# Reading a nanobody interface on bacterial phosphoribulokinase/uridine kinase

Picture a largely helical surface where acidic side chains lie among aromatic rings and leucines. That was the patch a nanobody covered in models of our target, a bacterial phosphoribulokinase/uridine kinase domain-containing protein. Every structure and binding change here came from computation, and none was observed in an experiment.

The target sequence: MKVNVLAISGISGAGKTTLAKALAKQLKATCLHLDEFDETSTAPEDYLRWYEEGENYAQWDYATLAQTLQTLKTGEIVIHPASKSLLKPTRYIIFDAPLGYLHQQTGKFIDTCIHLELPLDVSLARRTIRDFKQNGKSKEELLAELDFYLHYSRKLFCDKNLKESADLIIDGLFDTALQVQTINDYLGLSR

The starting nanobody: EVQLLESGGGEVQPGGSLRLSCAASGFTIDRNFMSWYRQAPGKQREWVSTIYIDGSTYYAESVKGRFTISRDNAKNTLYLQMSSLRAEDTAVYYCATYLPTWKSTSPTAKTYWGQGTLVTVKP

Modelled complex:
């Protein structure tokens, strides 16, 4: 049985987790989220410096996730290293993969990458509201984030390279049902 | 490694002056929002002053006209010049910054704090 990895990429707030779960339920597919592997992984400490020095995605070391993807693609069951749940090599593996194809270590296992596009202003508004209302950030912390965003970090949220590398681009403002339908049409699964 | 090291605290008479320093390492202060906070005994930490990336400065009402925030980019050091000090200015003073980081794959900002320097204004 050929195992097909369907990745969903996108910036924070695009709805990747919601879409990944909905697809996994509909396709009866094992679902993996990159962030579940954070405790066994490393990433750049200074993200702006990483960007300014040429966006070296090899500085993202998610070796345990890469091994998990590799094992599933060979048709073997694996125990999720963090949750300890049983991961089955289903026909489709839904991979919530914010870095898409750009991260070679994990992206080499992706068969189809779907990019969930979200306007930067919507992303910024959603993060600001959440951080103020739910995460307890002060006014001064939020203004610092906005000041840094205006001068430097906006480019880090730009999804141009993710979009250009993806096989399908879906509007992150669509509701989840329309997103799922669009993917099903693309994969030839809708009748 | 990001570090913020405050210095310059001490005891001072009412009406006196002190200059606090915050030596930064692991990042460049002229590309970042930099703030001073303070925490008096038994109180919550409160915002004092901020210097924005463009160099504009803002102050809490309680310190306006008495405190001046500045930075020396060559020394990578933030300053707080305090004058006309009052008993209510007695606190541990902290510098802080907000740097981008990843949580998983999502860009976010994390607050970094120094260890603080004590300012005591005698009664």
């Amino acid at each position: 049985m050929k195992v097909n990895v369907l990745a969903i990429s996108g910036i924070s707030g695009a709805g990747k987790t919601t879409l990944a779960k909905a697809l996994a339920k509909q396709l009866k597919a094992t679902c993996l989220h990159l962030d579940e592997f954070d405790e066994t992984s490393t990433a750049p400490e200074d993200y702006l410096r990483w960007y300014e020095e040429g966006e070296n995605y090899a500085q993202w070391d998610y070796a345990t996730l890469a091994q998990t993807l590799q094992t599933l693609k060979t048709g073997e069951i694996v125990i999720h290293p963090a949750s300890k749940s049983l991961l089955k090599p289903t026909r489709y593996i839904i991979f919530d993969a914010p870095l898409g194809y750009l991260h070679q270590q994990t992206g080499k296992f992706i068969d189809t990458c779907i990019h969930l596009e979200l306007p930067l202003d919507v992303s910024l508004a959603r993060r600001t509201i959440r951080d103020f209302k739910q995460n307890g950030k002060s006014k001064e912390e939020l203004l610092a984030e906005l000041d840094f965003y205006l001068h430097y970090s906006r480019k880090l949220f730009c999804d141009k390279n993710l979009k250009e590398s993806a096989d399908l681009i879906i509007d992150g403002l669509f509701d989840t049902a329309l997103q799922v339908q669009t993917i099903n049409d693309y994969l030839g699964l809708s009748r | 490694e990001v570090q913020l090291l405050e210095s310059g605290g001490g005891e001072v008479q009412p009406g006196g002056s002190l200059r606090l320093s915050c030596a930064a390492s692991g990042f460049t202060i002229d590309r970042n929002f930099m703030s001073w906070y303070r925490q008096a005994p038994g109180k919550q930490r409160e915002w004092v002053s901020t210097i924005y990336i463009d160099g504009s400065t803002y102050y809490a009402e309680s310190v306006k006209g008495r405190f001046t925030i500045s930075r020396d980019n060559a020394k990578n050091t933030l300053y707080l010049q305090m004058s006309s000090l009052r008993a209510e200015d007695t606190a541990v003073y902290y510098c802080a910054t907000y740097l981008p980081t990843w949580k998983s794959t999502s860009p976010t900002a994390k607050t970094y704090w120094g260890q603080g320097t004590l300012v005591t204004v005698k009664p």

Numbering ran sequentially along each chain, without an antibody scheme. The binder's CDR1 and CDR2 loops lay mainly along the target stretch from Glu140 to Tyr152, while CDR3 also reached across to target Tyr47 and Trp60. We will compare each mutant with the template, meaning the best design up to that point.

## Alanine in place of Pro100

We begin in CDR3, where binder Pro100 rested against target Phe148. Per the model, binding with alanine moved neither up nor down. Alanine still met Phe148, suggesting that a small nonpolar group sufficed. The template kept its proline.

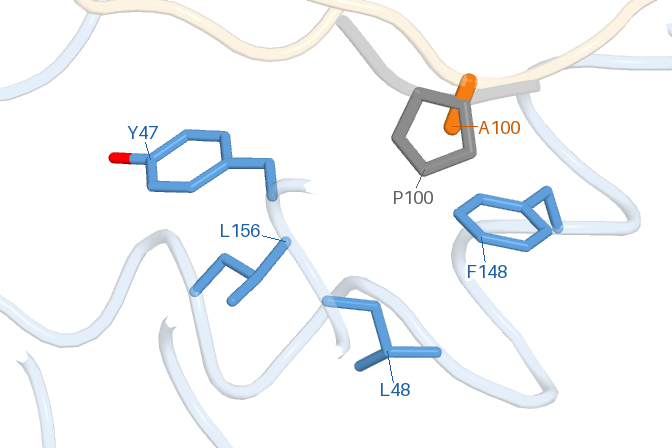
Alanine (orange) in place of binder Pro100 (gray), with target Tyr47, Leu48, Phe148 and Leu156 in blue. Here and below, any dashes link polar atoms that lie close in one sampled model; the discussion ignores those that don't recur across predictions.

## Arginine in place of Trp102

Binder Trp102, also in CDR3, lay against target Tyr47 and Trp60 and hydrogen-bonded to the tyrosine. Introduced here, arginine was a setback for predicted binding. The mutant could not be placed reliably, so we can only infer that a charged group suited this aromatic patch poorly.

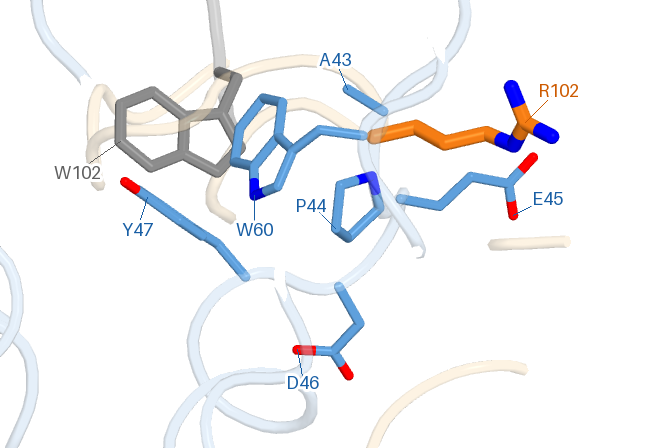
Arginine in place of Trp102, laid onto the template's pose, near target Tyr47 and Trp60.

## Serine in place of Asp30

In CDR1, binder Asp30 only grazed target Tyr152. For the serine mutant, computed affinity stayed level with the template's. Serine made no lasting contact, as one might expect at the rim of an interface, and aspartate was retained.

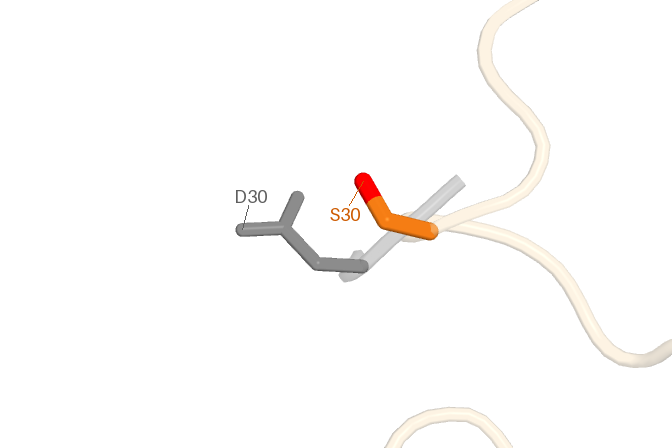
Serine in place of Asp30, with no target residue near enough to draw.

## Methionine in place of Trp102

Recall that binder Trp102 touched target Tyr47 and Trp60. With methionine there, modelled binding moved in neither direction. Methionine lay along target Pro44, Glu45, Asp46 and Tyr47, while binder Ser104 lost its hydrogen bonds to target Asp38. The flexible chain perhaps found enough new packing to offset the losses. Tryptophan stayed in the template.

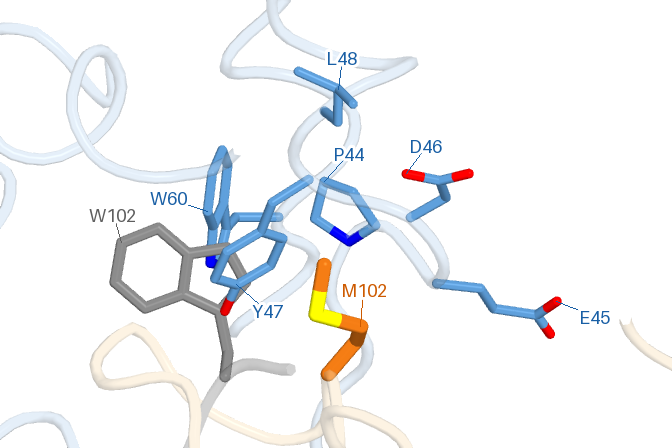
Methionine in place of Trp102, beside target Pro44 through Leu48 and Trp60.

## Asparagine in place of Ile53

Now to CDR2, where binder Ile53 nestled among target Asp147, Phe148, His151 and Tyr152, its backbone hydrogen-bonded to Asp147. Asparagine was a predicted setback for binding. No trustworthy pose emerged, but a polar amide was probably a poor substitute for hydrocarbon among those rings.

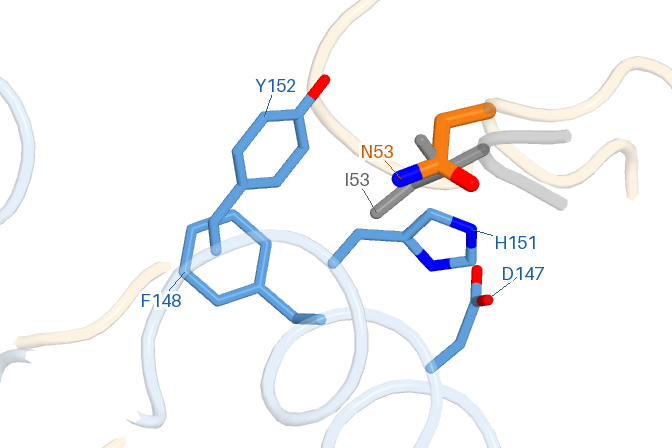
Asparagine in place of Ile53, overlaid on the template's pose, with target Asp147, Phe148, His151 and Tyr152.

## Lysine in place of Arg31

Binder Arg31 in CDR1 formed a salt bridge with target Glu52 and leaned on target Tyr152. For the lysine mutant, predicted affinity rose, and it became the template. Notice that lysine kept the Tyr152 contact without the salt bridge. That bridge was apparently dispensable, though the contacts did not explain the gain.

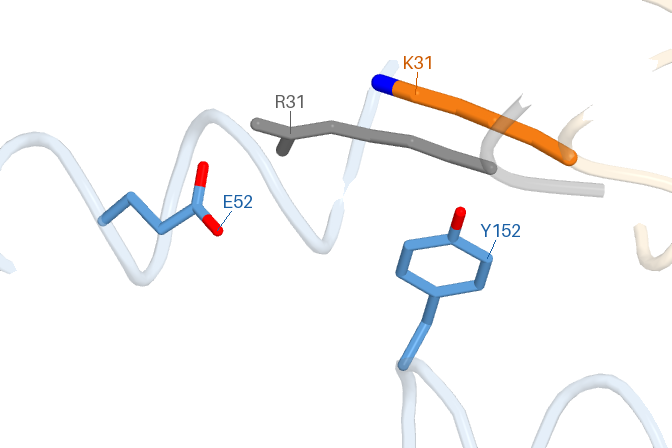
Lysine in place of Arg31, with target Glu52 and Tyr152.

## Serine in place of Ile53

In the new template, binder Ile53 still sat against target Asp147 and the neighboring rings. Per the model, binding with serine moved downward. The mutant's placement was uncertain. Like asparagine, this small polar residue presumably could not supply isoleucine's nonpolar packing.

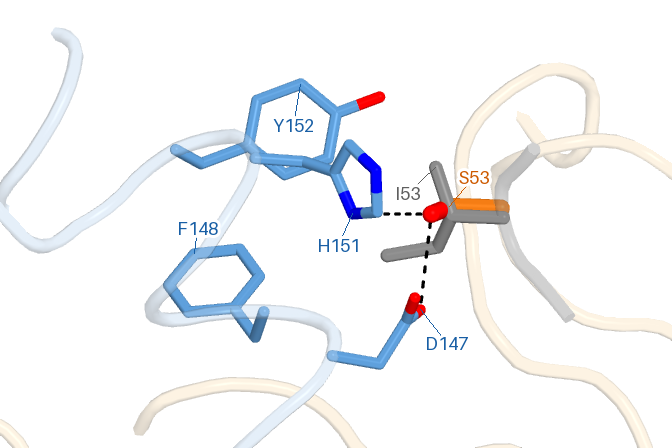
Serine in place of Ile53, with target Asp147, Phe148, His151 and Tyr152.

## Phenylalanine in place of Trp102

Binder Trp102 now contacted target Ala43 and Tyr47. Introduced into this template, phenylalanine was a setback for computed binding. It touched only Tyr47. Since methionine had been tolerated, albeit in the earlier template, uncharged contact across the patch may have mattered more than aromaticity itself.

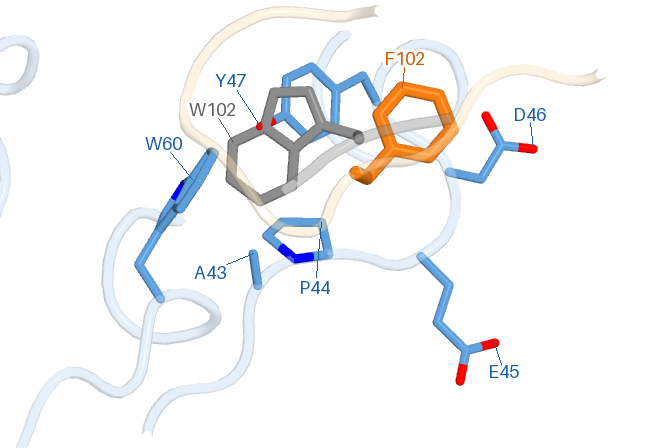
Phenylalanine in place of Trp102, beside target Ala43 through Tyr47 and Trp60.

## Aspartate in place of Tyr98

Binder Tyr98 in CDR3 lay across target Glu140, Glu141 and Ala144. For the aspartate mutant, expected affinity fell steeply, and no dependable pose was found. The replacement removed a broad ring and brought negative charge toward two glutamates, and either could have contributed.

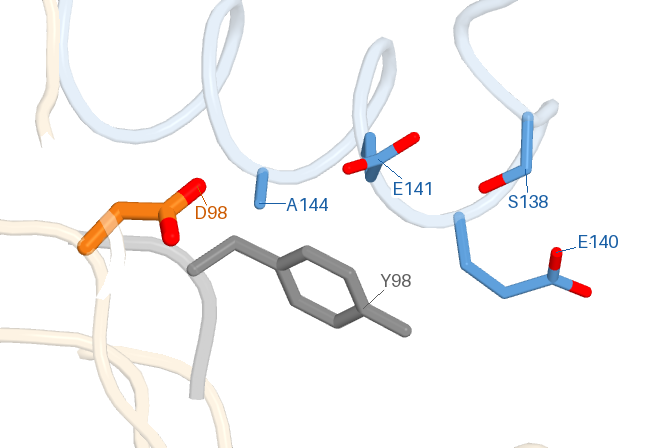
Aspartate in place of Tyr98, with target Ser138, Glu140, Glu141 and Ala144.

## Tyrosine in place of Phe33

From CDR1, binder Phe33 covered target Glu140, Leu143, Ala144 and Asp147. With tyrosine, modelled binding moved downward. The new residue hydrogen-bonded to the Glu140 backbone but packed only against Ala144, while binder Pro107 gained contact with target Leu156. The added bond seemingly did not repay the lost packing.

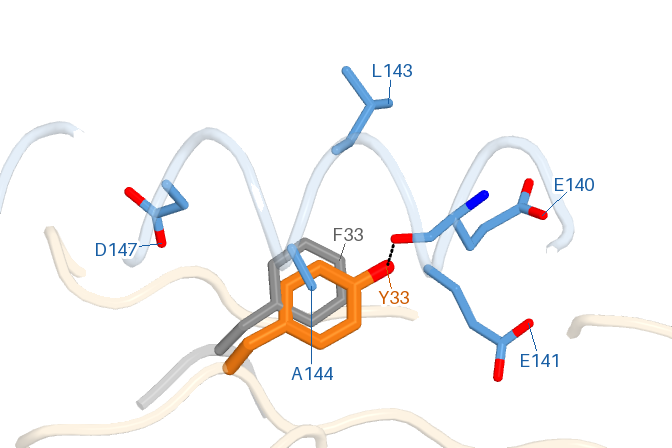
Tyrosine in place of Phe33, facing target Glu140, Leu143, Ala144 and Asp147.

## Arginine in place of Ser106

Binder Ser106 in CDR3 merely brushed target Ser12. Arginine here was a setback for predicted binding. It brushed Ser12 just as lightly, so the contacts left the loss unexplained.

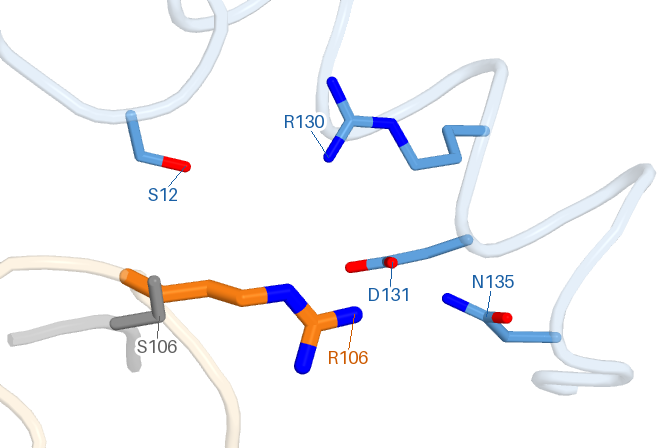
Arginine in place of Ser106, with target Ser12, Arg130, Asp131 and Asn135.

## Phenylalanine in place of Tyr52

Binder Tyr52 in CDR2 rested on target Asp147. For the phenylalanine mutant, computed affinity rose, and this replacement joined Lys31 in the template. The ring still met Asp147, and elsewhere binder Ala109 gained a backbone hydrogen bond to target Lys137. Possibly the hydroxyl had been shedding water without finding a good partner in return.

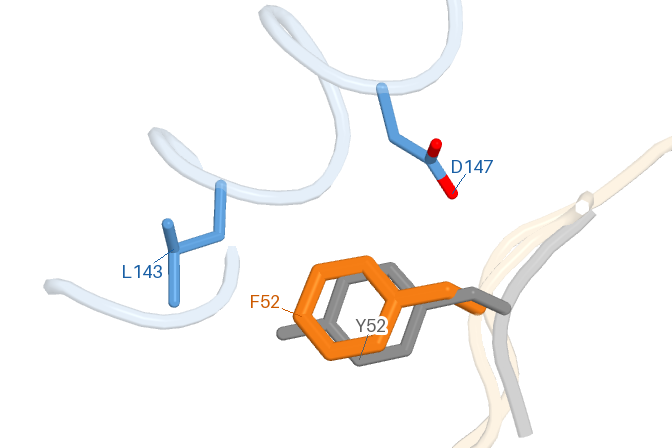
Phenylalanine in place of Tyr52, with target Leu143 and Asp147.

## Glutamate in place of Asp54

Nearby in CDR2, binder Asp54 made glancing contact with target His151. Per the model, glutamate moved binding neither up nor down. Its contact was equally faint, and binder Thr108 and Ala109 lost their hydrogen bonds to target Lys137, hinting that those bonds counted for little. The template was unchanged.

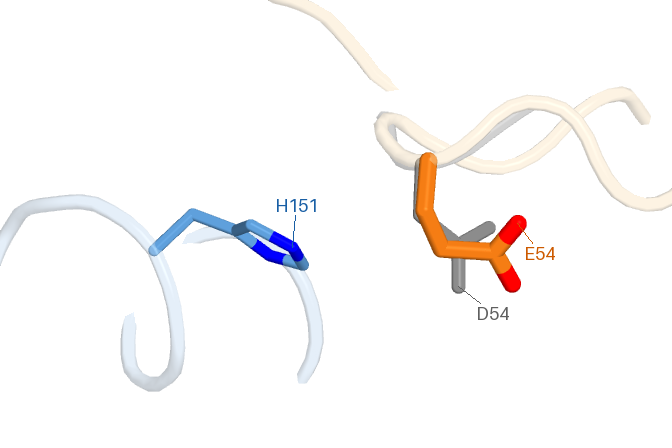
Glutamate in place of Asp54, near target His151.

## Glutamate in place of Ile53

At this stage binder Ile53 touched target Asp147, His151 and Tyr152 and kept its backbone bond to Asp147. Glutamate was a severe setback for predicted binding, and the complex could not be modelled with confidence. Charge repulsion from Asp147 plausibly added to the penalty seen with the other polar replacements.

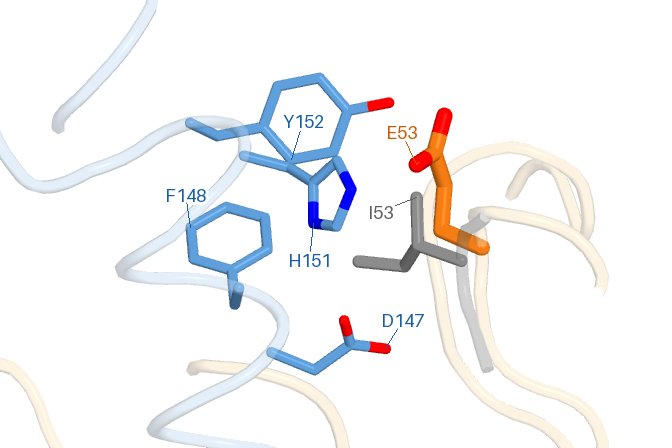
Glutamate in place of Ile53, superimposed on the template's pose, with target Asp147, Phe148, His151 and Tyr152.

## Glutamate in place of Thr111

Toward the end of CDR3, binder Thr111 hydrogen-bonded to target Glu141. For the glutamate mutant, predicted affinity rose sharply, and it became the template.

Locally, Glu111 sat close to the like charge of Glu141, which hardly explained a gain. Elsewhere, binder Ile53 picked up target Phe148, binder Pro100 reached target Tyr47, and binder Trp102 met target Ala43. Against that, binder Lys31 and Tyr98 lost their packing with target Tyr152 and Glu140 respectively, and binder Ser104 lost a backbone hydrogen bond to target Tyr47. The loops may have settled into a better overall fit.

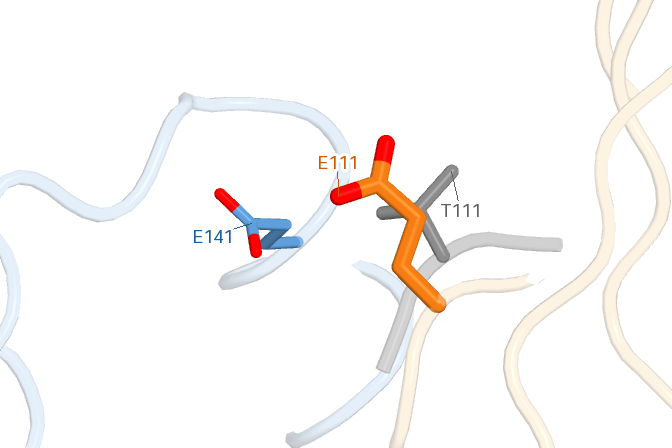
Glutamate in place of Thr111, beside target Glu141.

## Histidine in place of Thr108

Binder Thr108 in CDR3 hydrogen-bonded to target Lys137 and Glu145. With histidine, modelled binding moved downward. The ring only skimmed both partners, although binder Phe33 and Tyr98 gained contact with target Glu140. Histidine probably could not reproduce the bonding geometry of the compact threonine.

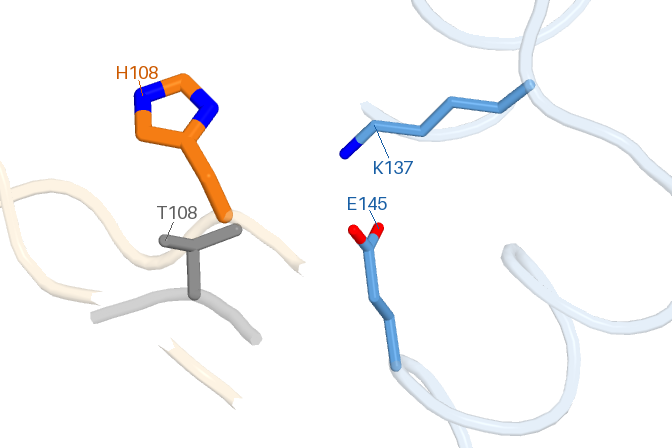
Histidine in place of Thr108, with target Lys137 and Glu145.

## The resulting nanobody and its target

The best design of the series carried lysine in place of Arg31, phenylalanine in place of Tyr52 and glutamate in place of Thr111. Its predicted binding was far better than the start's, and its interface was modelled with confidence.

Its sequence: EVQLLESGGGEVQPGGSLRLSCAASGFTIDKNFMSWYRQAPGKQREWVSTIFIDGSTYYAESVKGRFTISRDNAKNTLYLQMSSLRAEDTAVYYCATYLPTWKSTSPTAKEYWGQGTLVTVKP

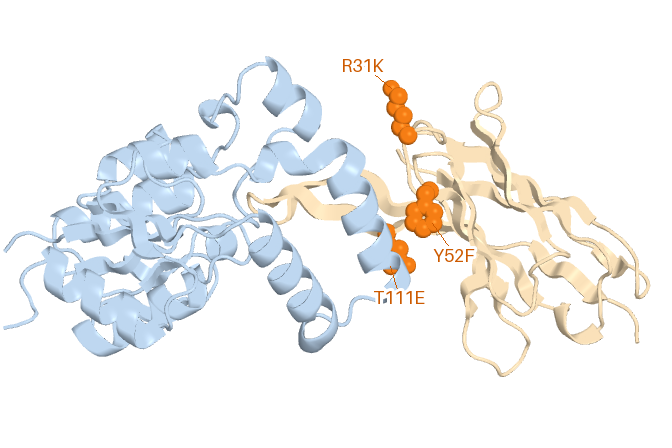
The whole final complex, with the target pale blue, the binder pale orange and the side chains that differ from the start as orange spheres.

So what did this target want? Along its helical stretch, the predictions favored nonpolar packing despite the many acidic residues. That meant phenylalanine at binder positions 33 and 52, against target Leu143, Ala144 and Asp147, and isoleucine at 53, among target Phe148, His151 and Tyr152. They also favored keeping binder Tyr98 over target Glu141 and Ala144.

Further along CDR3, they favored a large uncharged residue at 102 beside target Tyr47, with tryptophan or methionine serving, and a compact hydrogen-bonding threonine at 108. Lysine was preferred at 31 and glutamate strongly at 111, for reasons the local contacts did not reveal. Positions 30, 54 and 100 each tolerated the one modest replacement tried.

The predictions disfavored polar residues at 53, aspartate at 98, tyrosine at 33, arginine or phenylalanine at 102, arginine at 106 and histidine at 108. Charge had to be judged position by position: near this acidic surface, a carboxylate fared very badly where it displaced a packing side chain at 53 or 98, and very well at 111.